Mutations in a minibinder designed against Photobacterium MinC

Target, the probable septum site-determining protein MinC: MTKMAELKGSSFTLSALHLVDGDIKKATDYLKEKVNQAPNFFASAPVVIDITQAGREINFKQLKEDVKDAGMIPVGVSGCKDARMQNEAKSAGFAIMNAARQAKDMPVTVEPTRIIRTPVRSGQQIYAKNCDLVVMNHVSAGAEIIADGCIHVYGNLRGRAIAGASGQHQAQIFCQNIQSELISIAGNYWLSDKIKAEFWGKGVVISLAENNLNIEHLTL

Starting binder, 65 residues: SFKIVFESYSFDDVSEEEAKEIKEIMKKYLKNLEKNGYVKLYPDSLEVTKKGAELRLFYLFKESN

In silico complex, binder last:
């Protein structure tokens, strides 16, 4: 069972839209396309607008209205460059939010590795927030294991494994027996049909290099 | 240039009032996902259905080469 985040000064996972160059119209046209493609999934979804890569002149009132018009709920802005931008975003009704950690430039509070010793069964979802996940057992088809760090499965991995879930490209997946429905690192995924037959049912290490998944035999 | 992704955000600088609003919006959104068969909600957790997991792949993750 996946534990929902608590809003008492902790982090919370939200949909984010990254603006480039402050082009509100292109961004909102993209949102309209996504809502049209999957309305029951995207409609009324809360979204944070990340402006890290946008310019310094953003019409926040227009941005808020256009995101609403596209069918999503704009709740916050992240990536403001200075206090002037923060004040303009607040004045338009956005919460000011900080992206949870990009690695390397911040004090790291490392959460203990989450260790699961029982099978992860179909329909269950395990999320190791801000840490690695070690499963000392099997992961059934229809089960989902997620970690912000690395994932280790000492057993059969038949379900879905999502490592580096917050965007950590250096995260890896290790397992004794790969038979997954899906593997993903930092949002880059393969379905089972991408896993070449030479690896199927074998011990492997999965990594991400330049946004391309790589799989190697785990040899001892 | 443009993508929708899931990212974690710190609420350290979010007021209690803003946090309550966001929580209510998220609660309503999650109930809608349940209505459409993408998740199942429990008092302290949720389960992503196969339908929900597949949709997430097509719209939020990028297939690797």
């Amino acid at each position: 069972m996946t534990k929902m985040a608590e809003l008492k000064g902790s982090s919370f996972t939200l949909s984010a839209l990254h603006l480039v160059d402050g082009d509100i119209k292109k961004a909102t046209d993209y949102l309209k396309e996504k809502v049209n493609q999957a309305p029951n999934f995207f409609a009324s979804a809360p979204v944070v607008i990340d402006i890290t890569q946008a310019g310094r002149e953003i019409n926040f009132k227009q941005l808020k209205e256009d995101v609403k018009d596209a069918g999503m709920i704009p709740v916050g802005v992240s990536g403001c460059k200075d206090a002037r931008m923060q004040n303009e975003a607040k004045s338009a009704g956005f919460a000011i939010m900080n992206a949870a950690r990009q690695a390397k430039d911040m004090p790291v509070t490392v959460e203990p590795t989450r260790i699961i010793r029982t099978p992860v069964r179909s329909g269950q979802q395990i999320y190791a927030k801000n840490c690695d996940l070690v499963v000392m057992n099997h992961v059934s088809a229809g089960a989902e294991i997620i970690a912000d760090g690395c994932i280790h499965v000492y057993g059969n991995l038949r379900g879905r494994a999502i490592a580096g879930a917050s965007g950590q490209h250096q995260a890896q997946i290790f397992c004794q027996n790969i038979q997954s429905e899906l593997i993903s690192i930092a949002g880059n995924y393969w379905l089972s049909d991408k896993i070449k037959a030479e690896f199927w049912g074998k011990g492997v290490v999965i990594s991400l290099a330049e946004n391309n998944l790589n799989i190697e035999h785990l040899t001892l | 240039s443009f993508k929708i992704v899931f990212e974690s955000y710190s609420f350290d600088d979010v007021s209690e009032e803003e946090a309550k609003e966001i929580k209510e919006i998220m609660k309503k959104y999650l109930k809608n996902l349940e209505k459409n068969g993408y998740v199942k909600l429990y008092p302290d957790s949720l389960e992503v259905t196969k339908k929900g997991a597949e949709l997430r792949l097509f719209y939020l993750f990028k297939e690797s080469n």

The site centred on a target strand around Phe12 to Ala16, which paired with the binder's first strand. The binder's first helix covered target Phe41, Pro46 and Val75, and its C-terminal helix reached target Tyr189. All structures and binding outcomes were computed, with no measurements made. Each candidate was built on the template, the best design up to that point. Mutated residues are the binder's, and their contact partners are the target's.

Candidate 1 combined Phe2Leu, Tyr9Ile and Lys23Val. Phe2 had rested against target Leu19, Lys26, Ala27 and Tyr30, strand residue Tyr9 among Leu14, Val48 and Met97, and helical Lys23 against Leu7. The predicted loss was large. No reliable complex emerged, possibly because the smaller side chains left nonpolar surfaces uncovered.

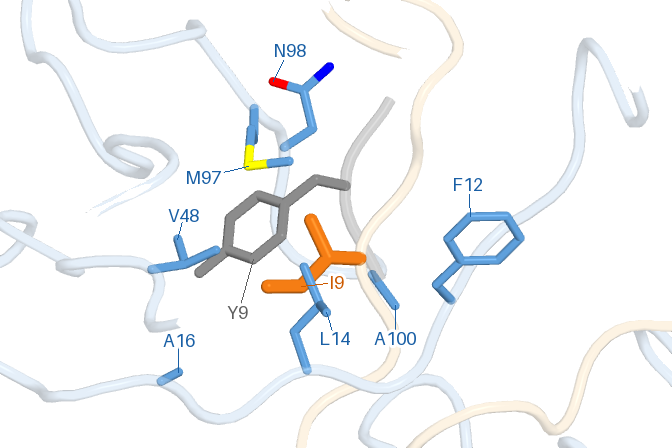
Tyr9Ile, with the old side chain in gray, the new in orange and target residues, including Leu14, Val48 and Met97, in blue. In every panel, a dashed line is a polar contact in that particular model; some don't hold up in repeat predictions, and the text doesn't count them.

Candidate 2 carried Phe2Leu, Ile25Glu and Ala53Leu. Helical Ile25 had covered target Pro46 and Ile73, while Ala53 only grazed Glu144 and Arg160. It came out far behind in the prediction, again without a dependable pose. Burying a glutamate was plausibly costly, although Phe2Leu, shared with candidate 1, was also suspect.

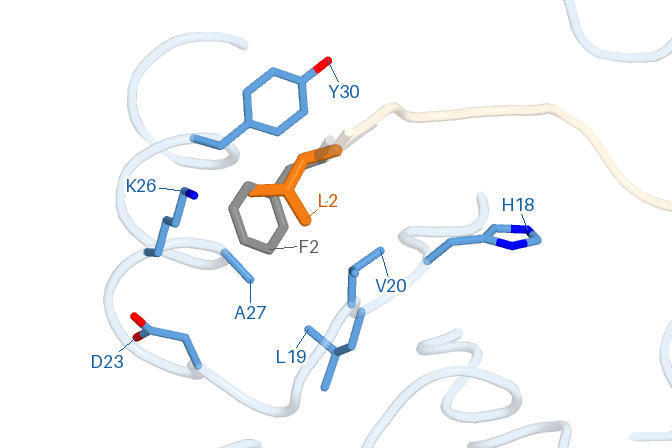
Phe2Leu near target Leu19, Lys26, Ala27 and Tyr30.

Candidate 3 introduced Tyr9Phe in the strand and Asn32Lys and Ala53Val in the helices. Asn32 had lightly brushed target Asn40 and Ala43. The predicted effect was neutral. Phe9 kept most contacts, Lys32 hydrogen-bonded to the backbone of target Pro39 and Ala43, and Val53 met Ile146. The tyrosine hydroxyl therefore seemed dispensable.

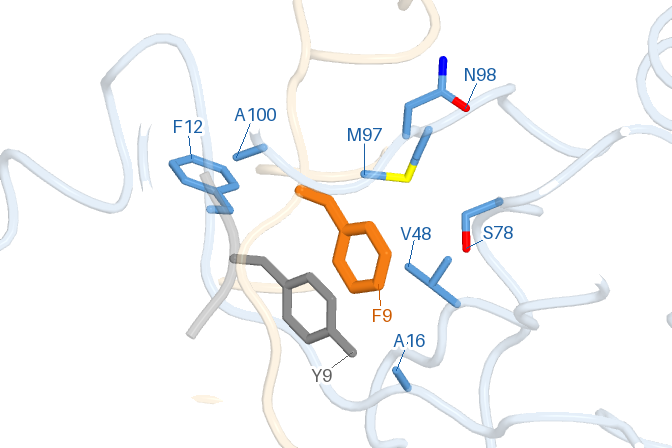
Tyr9Phe among target Phe12, Val48, Ser78 and Met97.

Candidate 4 combined Phe11Ile, Tyr29Trp and Glu63Gln. Loop residue Phe11 had touched target Phe12 and Met97, helical Tyr29 had covered Ala45 and Pro46, and Glu63 had met Tyr189. It came out ahead in the prediction and became the template. Ile11 lay along target Gly9 to Phe12, and Gln63 stayed on Tyr189. Trp29 retained a hydrogen bond to the Phe41 backbone while adding packing against that residue. The broader indole may have suited this nonpolar patch, though no mutation was tested alone.

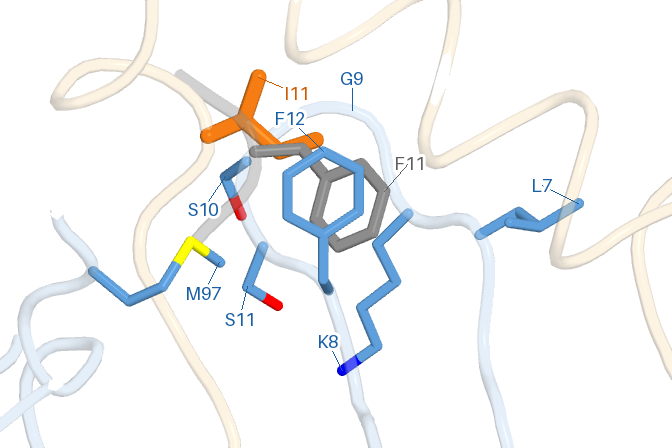
Phe11Ile beside target Gly9, Ser10, Ser11 and Phe12.

Candidate 5 carried Ala19Asp, Gln63Tyr and Ser64Ile. Ala19 had grazed target Phe12, Gln63 had leaned on Tyr189, and Ser64 had hydrogen-bonded to the Tyr189 and Leu213 backbones. The predicted effect was strongly negative. In a shifted pose, Asp19 bonded to target Ser10, Tyr63 moved to Phe12 and Thr13, and Ile64 had no stable partner. Binder Tyr9 lost its packing on target Leu14, suggesting that the rearrangement disturbed the central strand.

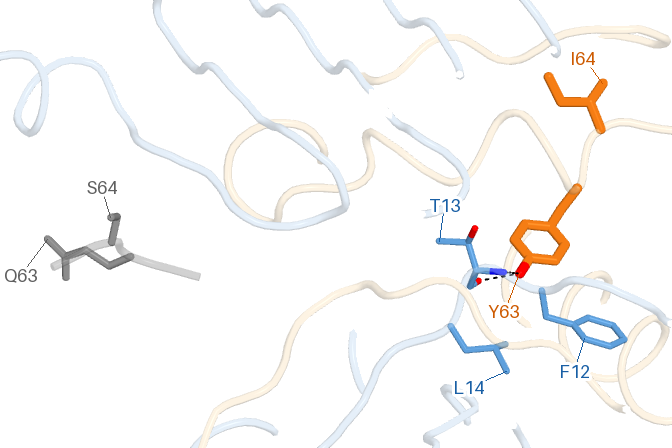
Ser64Ile and Gln63Tyr with target Phe12, Thr13 and Leu14, the old binder superposed on the new pose.

Candidate 6 introduced Ser1Ile, Ile4Asp and Phe61Met. Ser1 had skimmed target Val20, strand residue Ile4 had nestled among Ser15, Tyr30, Phe42 and Met72, and Phe61 had covered Gly187 and Tyr189. It underperformed in silico. The binder shifted, with Ile1 reaching target Tyr30, Met61 keeping Tyr189 and Asp4 making no lasting contact. A carboxylate probably suited the largely hydrophobic pocket poorly.

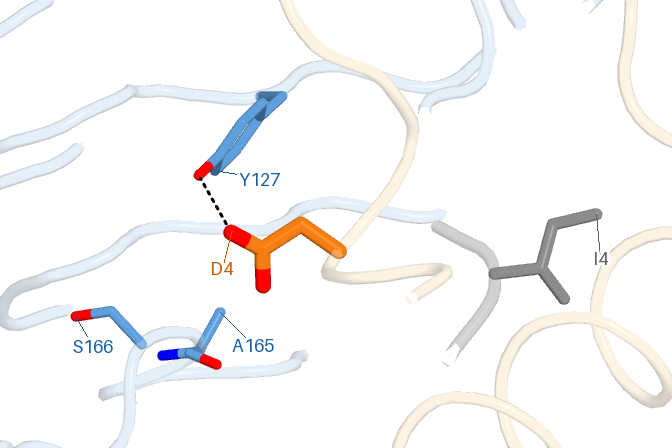
Ile4Asp with target Tyr127, Ala165 and Ser166, the old binder superposed on the new pose.

Candidate 7 combined Ser1Trp, Arg56Ala and Tyr59Leu. Loop residue Arg56 had formed a salt bridge with target Glu144, and helical Tyr59 had spanned Lys34, Gln37, Ala38 and Phe42. The result was a predicted loss. Trp1 remained peripheral, Ala56 disengaged, and Leu59 touched target Phe41 and Phe42. Shortening the latter two side chains may have sacrificed useful reach.

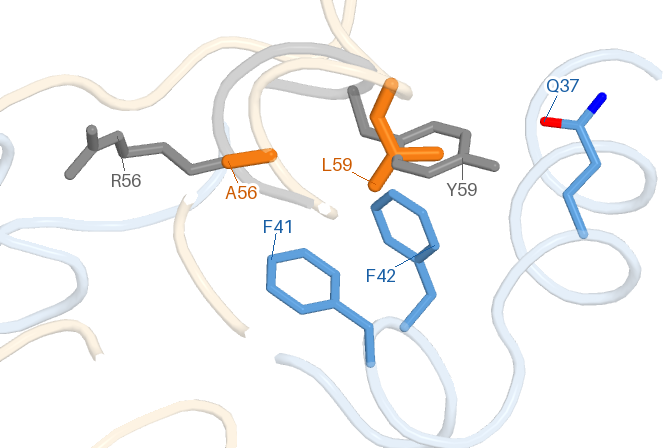
Tyr59Leu and Arg56Ala with target Gln37, Phe41 and Phe42, the old binder overlaid on the new pose.

Candidate 8 carried Phe2Pro, Phe6Trp and Met26Gln. Phe2 still lay by target Tyr30, strand residue Phe6 had covered Met4 and Thr13 to Ser15, and helical Met26 had touched Ala5, Leu7, Leu14 and Pro46. It outperformed the template in silico and replaced it. Pro2 retained target Lys26, Ala27 and Tyr30, Trp6 stayed over the strand, and Gln26 kept Pro46 while hydrogen-bonding to the Thr13 backbone. That bond, or an N-terminal loop stiffened by proline, could have contributed.

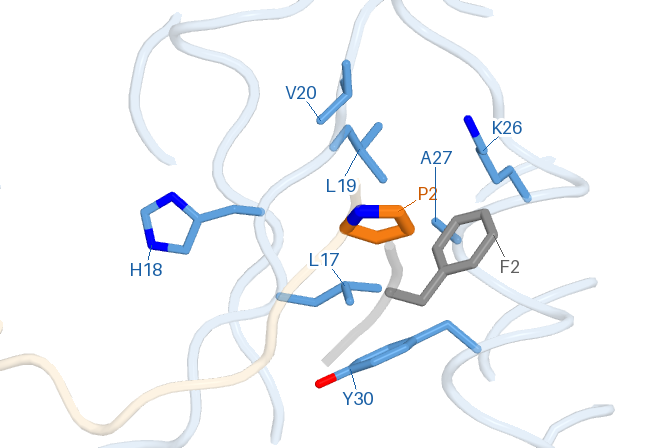
Phe2Pro near target Leu19, Lys26, Ala27 and Tyr30.

Candidate 9 introduced Trp6Ile, Leu46Ile and Ser64Phe. Trp6 had covered target Thr13 to Ser15, Leu46 had brushed the target's N-terminus, and Ser64 had bonded to Tyr189, Lys194 and Leu213. It came out about level in the prediction. Ile6 kept only target Ser15, and the other two had no persistent contacts, so the Ser64 hydrogen bonds appeared to matter little.

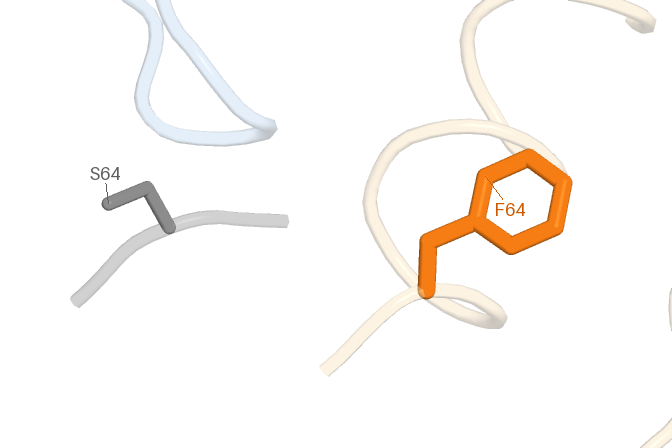
Ser64Phe, the old binder overlaid on the new pose, with no target residue near enough to draw.

Candidate 10 combined Ser1Met, Glu7Lys and Leu55Val. Strand residue Glu7 had touched target Ala16 and hydrogen-bonded to His18, and helical Leu55 had covered Ala38 and Phe41. A large predicted loss followed. Met1 stayed marginal, Lys7 exchanged the His18 bond for a salt bridge with target Asp50, and Val55 kept only Phe41. Reduced packing or the missing bond may have hurt, but the contacts did not explain so steep a fall.

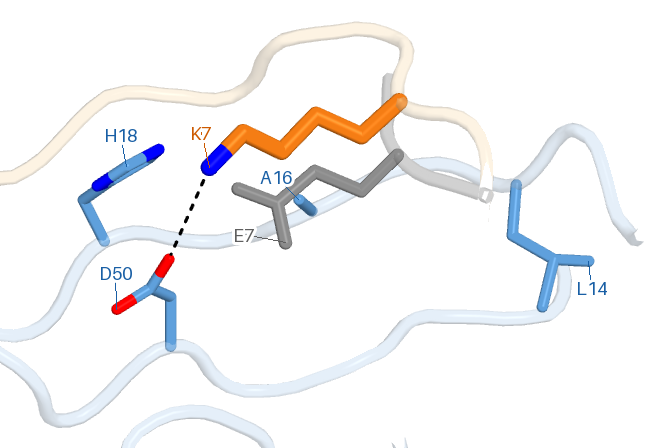
Glu7Lys with target Leu14, Ala16, His18 and Asp50.

Candidate 11 carried Ile11Met, Ile22Val and Lys50Glu. Ile11 had lined target Ser10 to Phe12, helical Ile22 had met Phe12, Leu14, Val75 and Met97, and Lys50 had grazed Met1. The prediction was essentially unchanged. Binder Met11 preserved the backbone bond to target Ser10, Val22 lost only Met97, and Glu50 lay free. The two hydrophobic replacements were probably conservative enough to be tolerated.

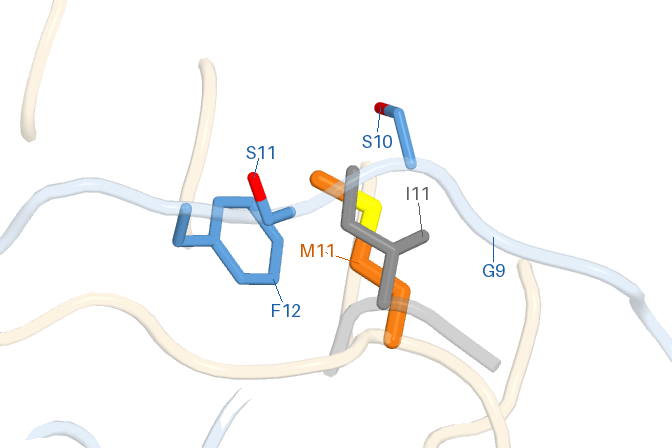
Ile11Met beside target Gly9 to Phe12, the old binder superposed on the new pose.

Candidate 12 introduced Pro2Ile, Val14Thr and Asn36Tyr. Pro2 had contacted target Lys26, Ala27 and Tyr30, loop residue Val14 had touched Phe12, and helical Asn36 had met Asn40. The predicted effect was negative. Ile2 and Tyr36 kept those partners, but Thr14 scarcely reached the target and the pose shifted. Lost proline rigidity, or a hydroxyl beside nonpolar Phe12, may have been responsible.

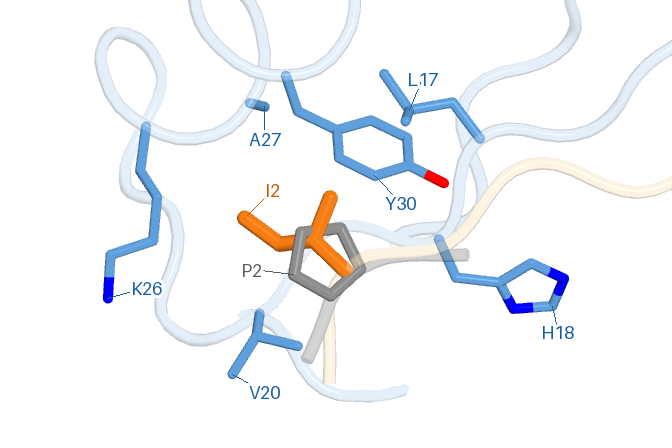
Pro2Ile near target Lys26, Ala27 and Tyr30.

Candidate 13 combined Ser8Tyr, Asp44Leu and Leu46Ala. Strand residue Ser8 had shared a backbone hydrogen bond with target Ala100, while the others only skimmed the target's N-terminal stretch. It came out behind in the prediction. Tyr8 kept the bond and pressed against target Thr13, Ala100 and Gly167, whereas Leu44 and Ala46 found no steady partners. Binder Phe61 and Lys62 lost target Gly187, perhaps because the added ring crowded the C-terminal helix.

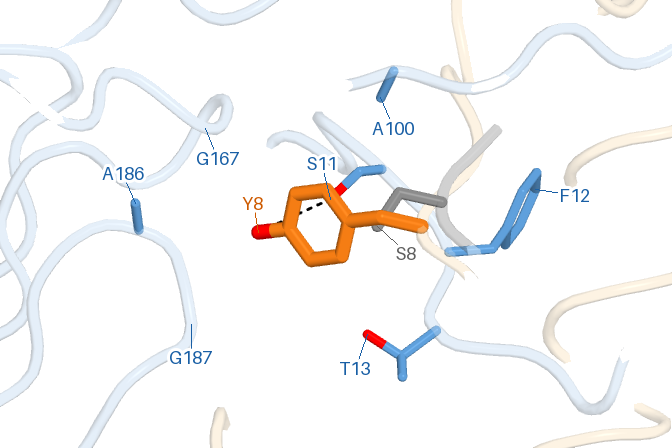
Ser8Tyr with target Thr13, Ala100, Gly167 and Gly187, the old binder overlaid on the new pose.

Candidate 14 carried Val5His, Leu55Tyr and Arg56Gln. Val5 had paired with the backbone of target Ala16, Leu55 had covered Ala38 and Phe41, and Arg56 by then lacked a stable contact. It gave a predicted gain and became the template. His5 added packing on target Ala16 and His18 and a hydrogen bond to His18, which binder Glu7 relinquished. In a shifted pose, Tyr55 extended to target Phe42 and Gln56 met Tyr189. The two new rings plausibly filled space that the aliphatic residues had left open.

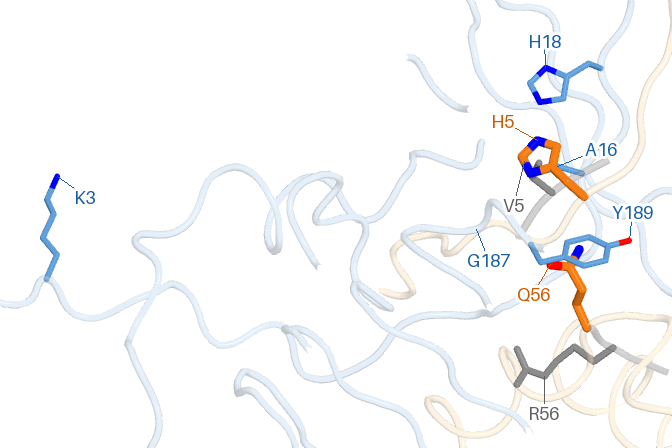
Val5His and Arg56Gln with target Ala16, His18, Gly187 and Tyr189.

Candidate 15 introduced Lys3Pro, Ile4Leu and Phe58Tyr. Lys3 had paired with the backbone of target His18, Ile4 had contacted Ser15, Tyr30 and Met72, and helical Phe58 had rested on Ile162. It underperformed in silico. Pro3 kept the pairing and touched target Tyr30, Leu4 settled among Leu17, Tyr30 and Leu31, and Tyr58 moved to Arg160 and Leu182. Binder Pro2 came off the target helix, suggesting that consecutive prolines or altered branching at position 4 had redirected the N-terminus.

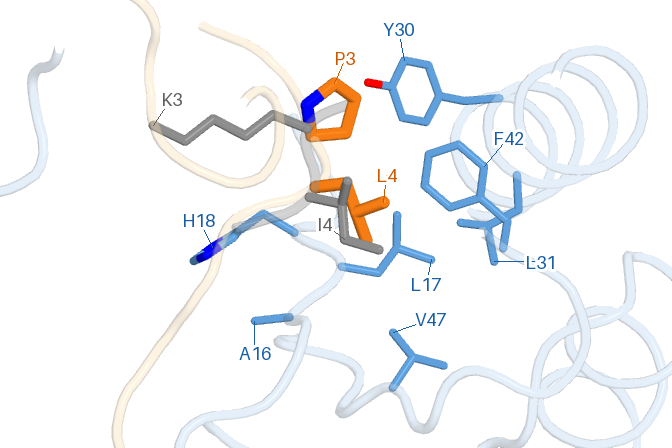
Ile4Leu and Lys3Pro with target Leu17, His18, Tyr30 and Leu31.

Candidate 14 was the best design overall, far ahead of the start in the prediction. It had accumulated Phe2Pro, Val5His, Phe6Trp, Phe11Ile, Met26Gln, Tyr29Trp, Leu55Tyr, Arg56Gln and Glu63Gln.

Final binder: SPKIHWESYSIDDVSEEEAKEIKEIQKKWLKNLEKNGYVKLYPDSLEVTKKGAEYQLFYLFKQSN

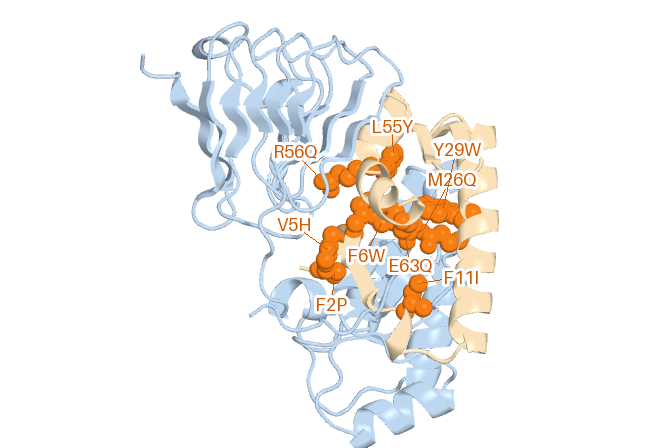
The final complex, with the target pale blue, the binder pale orange and side chains differing from the start as orange spheres.

The predictions favored a binder whose residues 3 to 11 paired with the target backbone from His18 back to Ser10. In and beside this strand, they favored proline at 2, isoleucine at 4, histidine at 5 facing target His18, a small residue at 8, an aromatic ring at 9, and isoleucine or methionine at 11. In the helices, they favored aliphatic residues at 22 and 25, hydrogen-bonding glutamine at 26, and large aromatics at 29 and 55 around target Phe41. Binder positions 6 and 64 appeared more permissive. Because mutations came in groups, each preference remained an inference. The predictions argued against acids at binder positions 4 and 25, leucine or isoleucine at 2, proline at 3, lysine at 7 despite its salt bridge, tyrosine at 8 or 63, and removal of the ring at 9.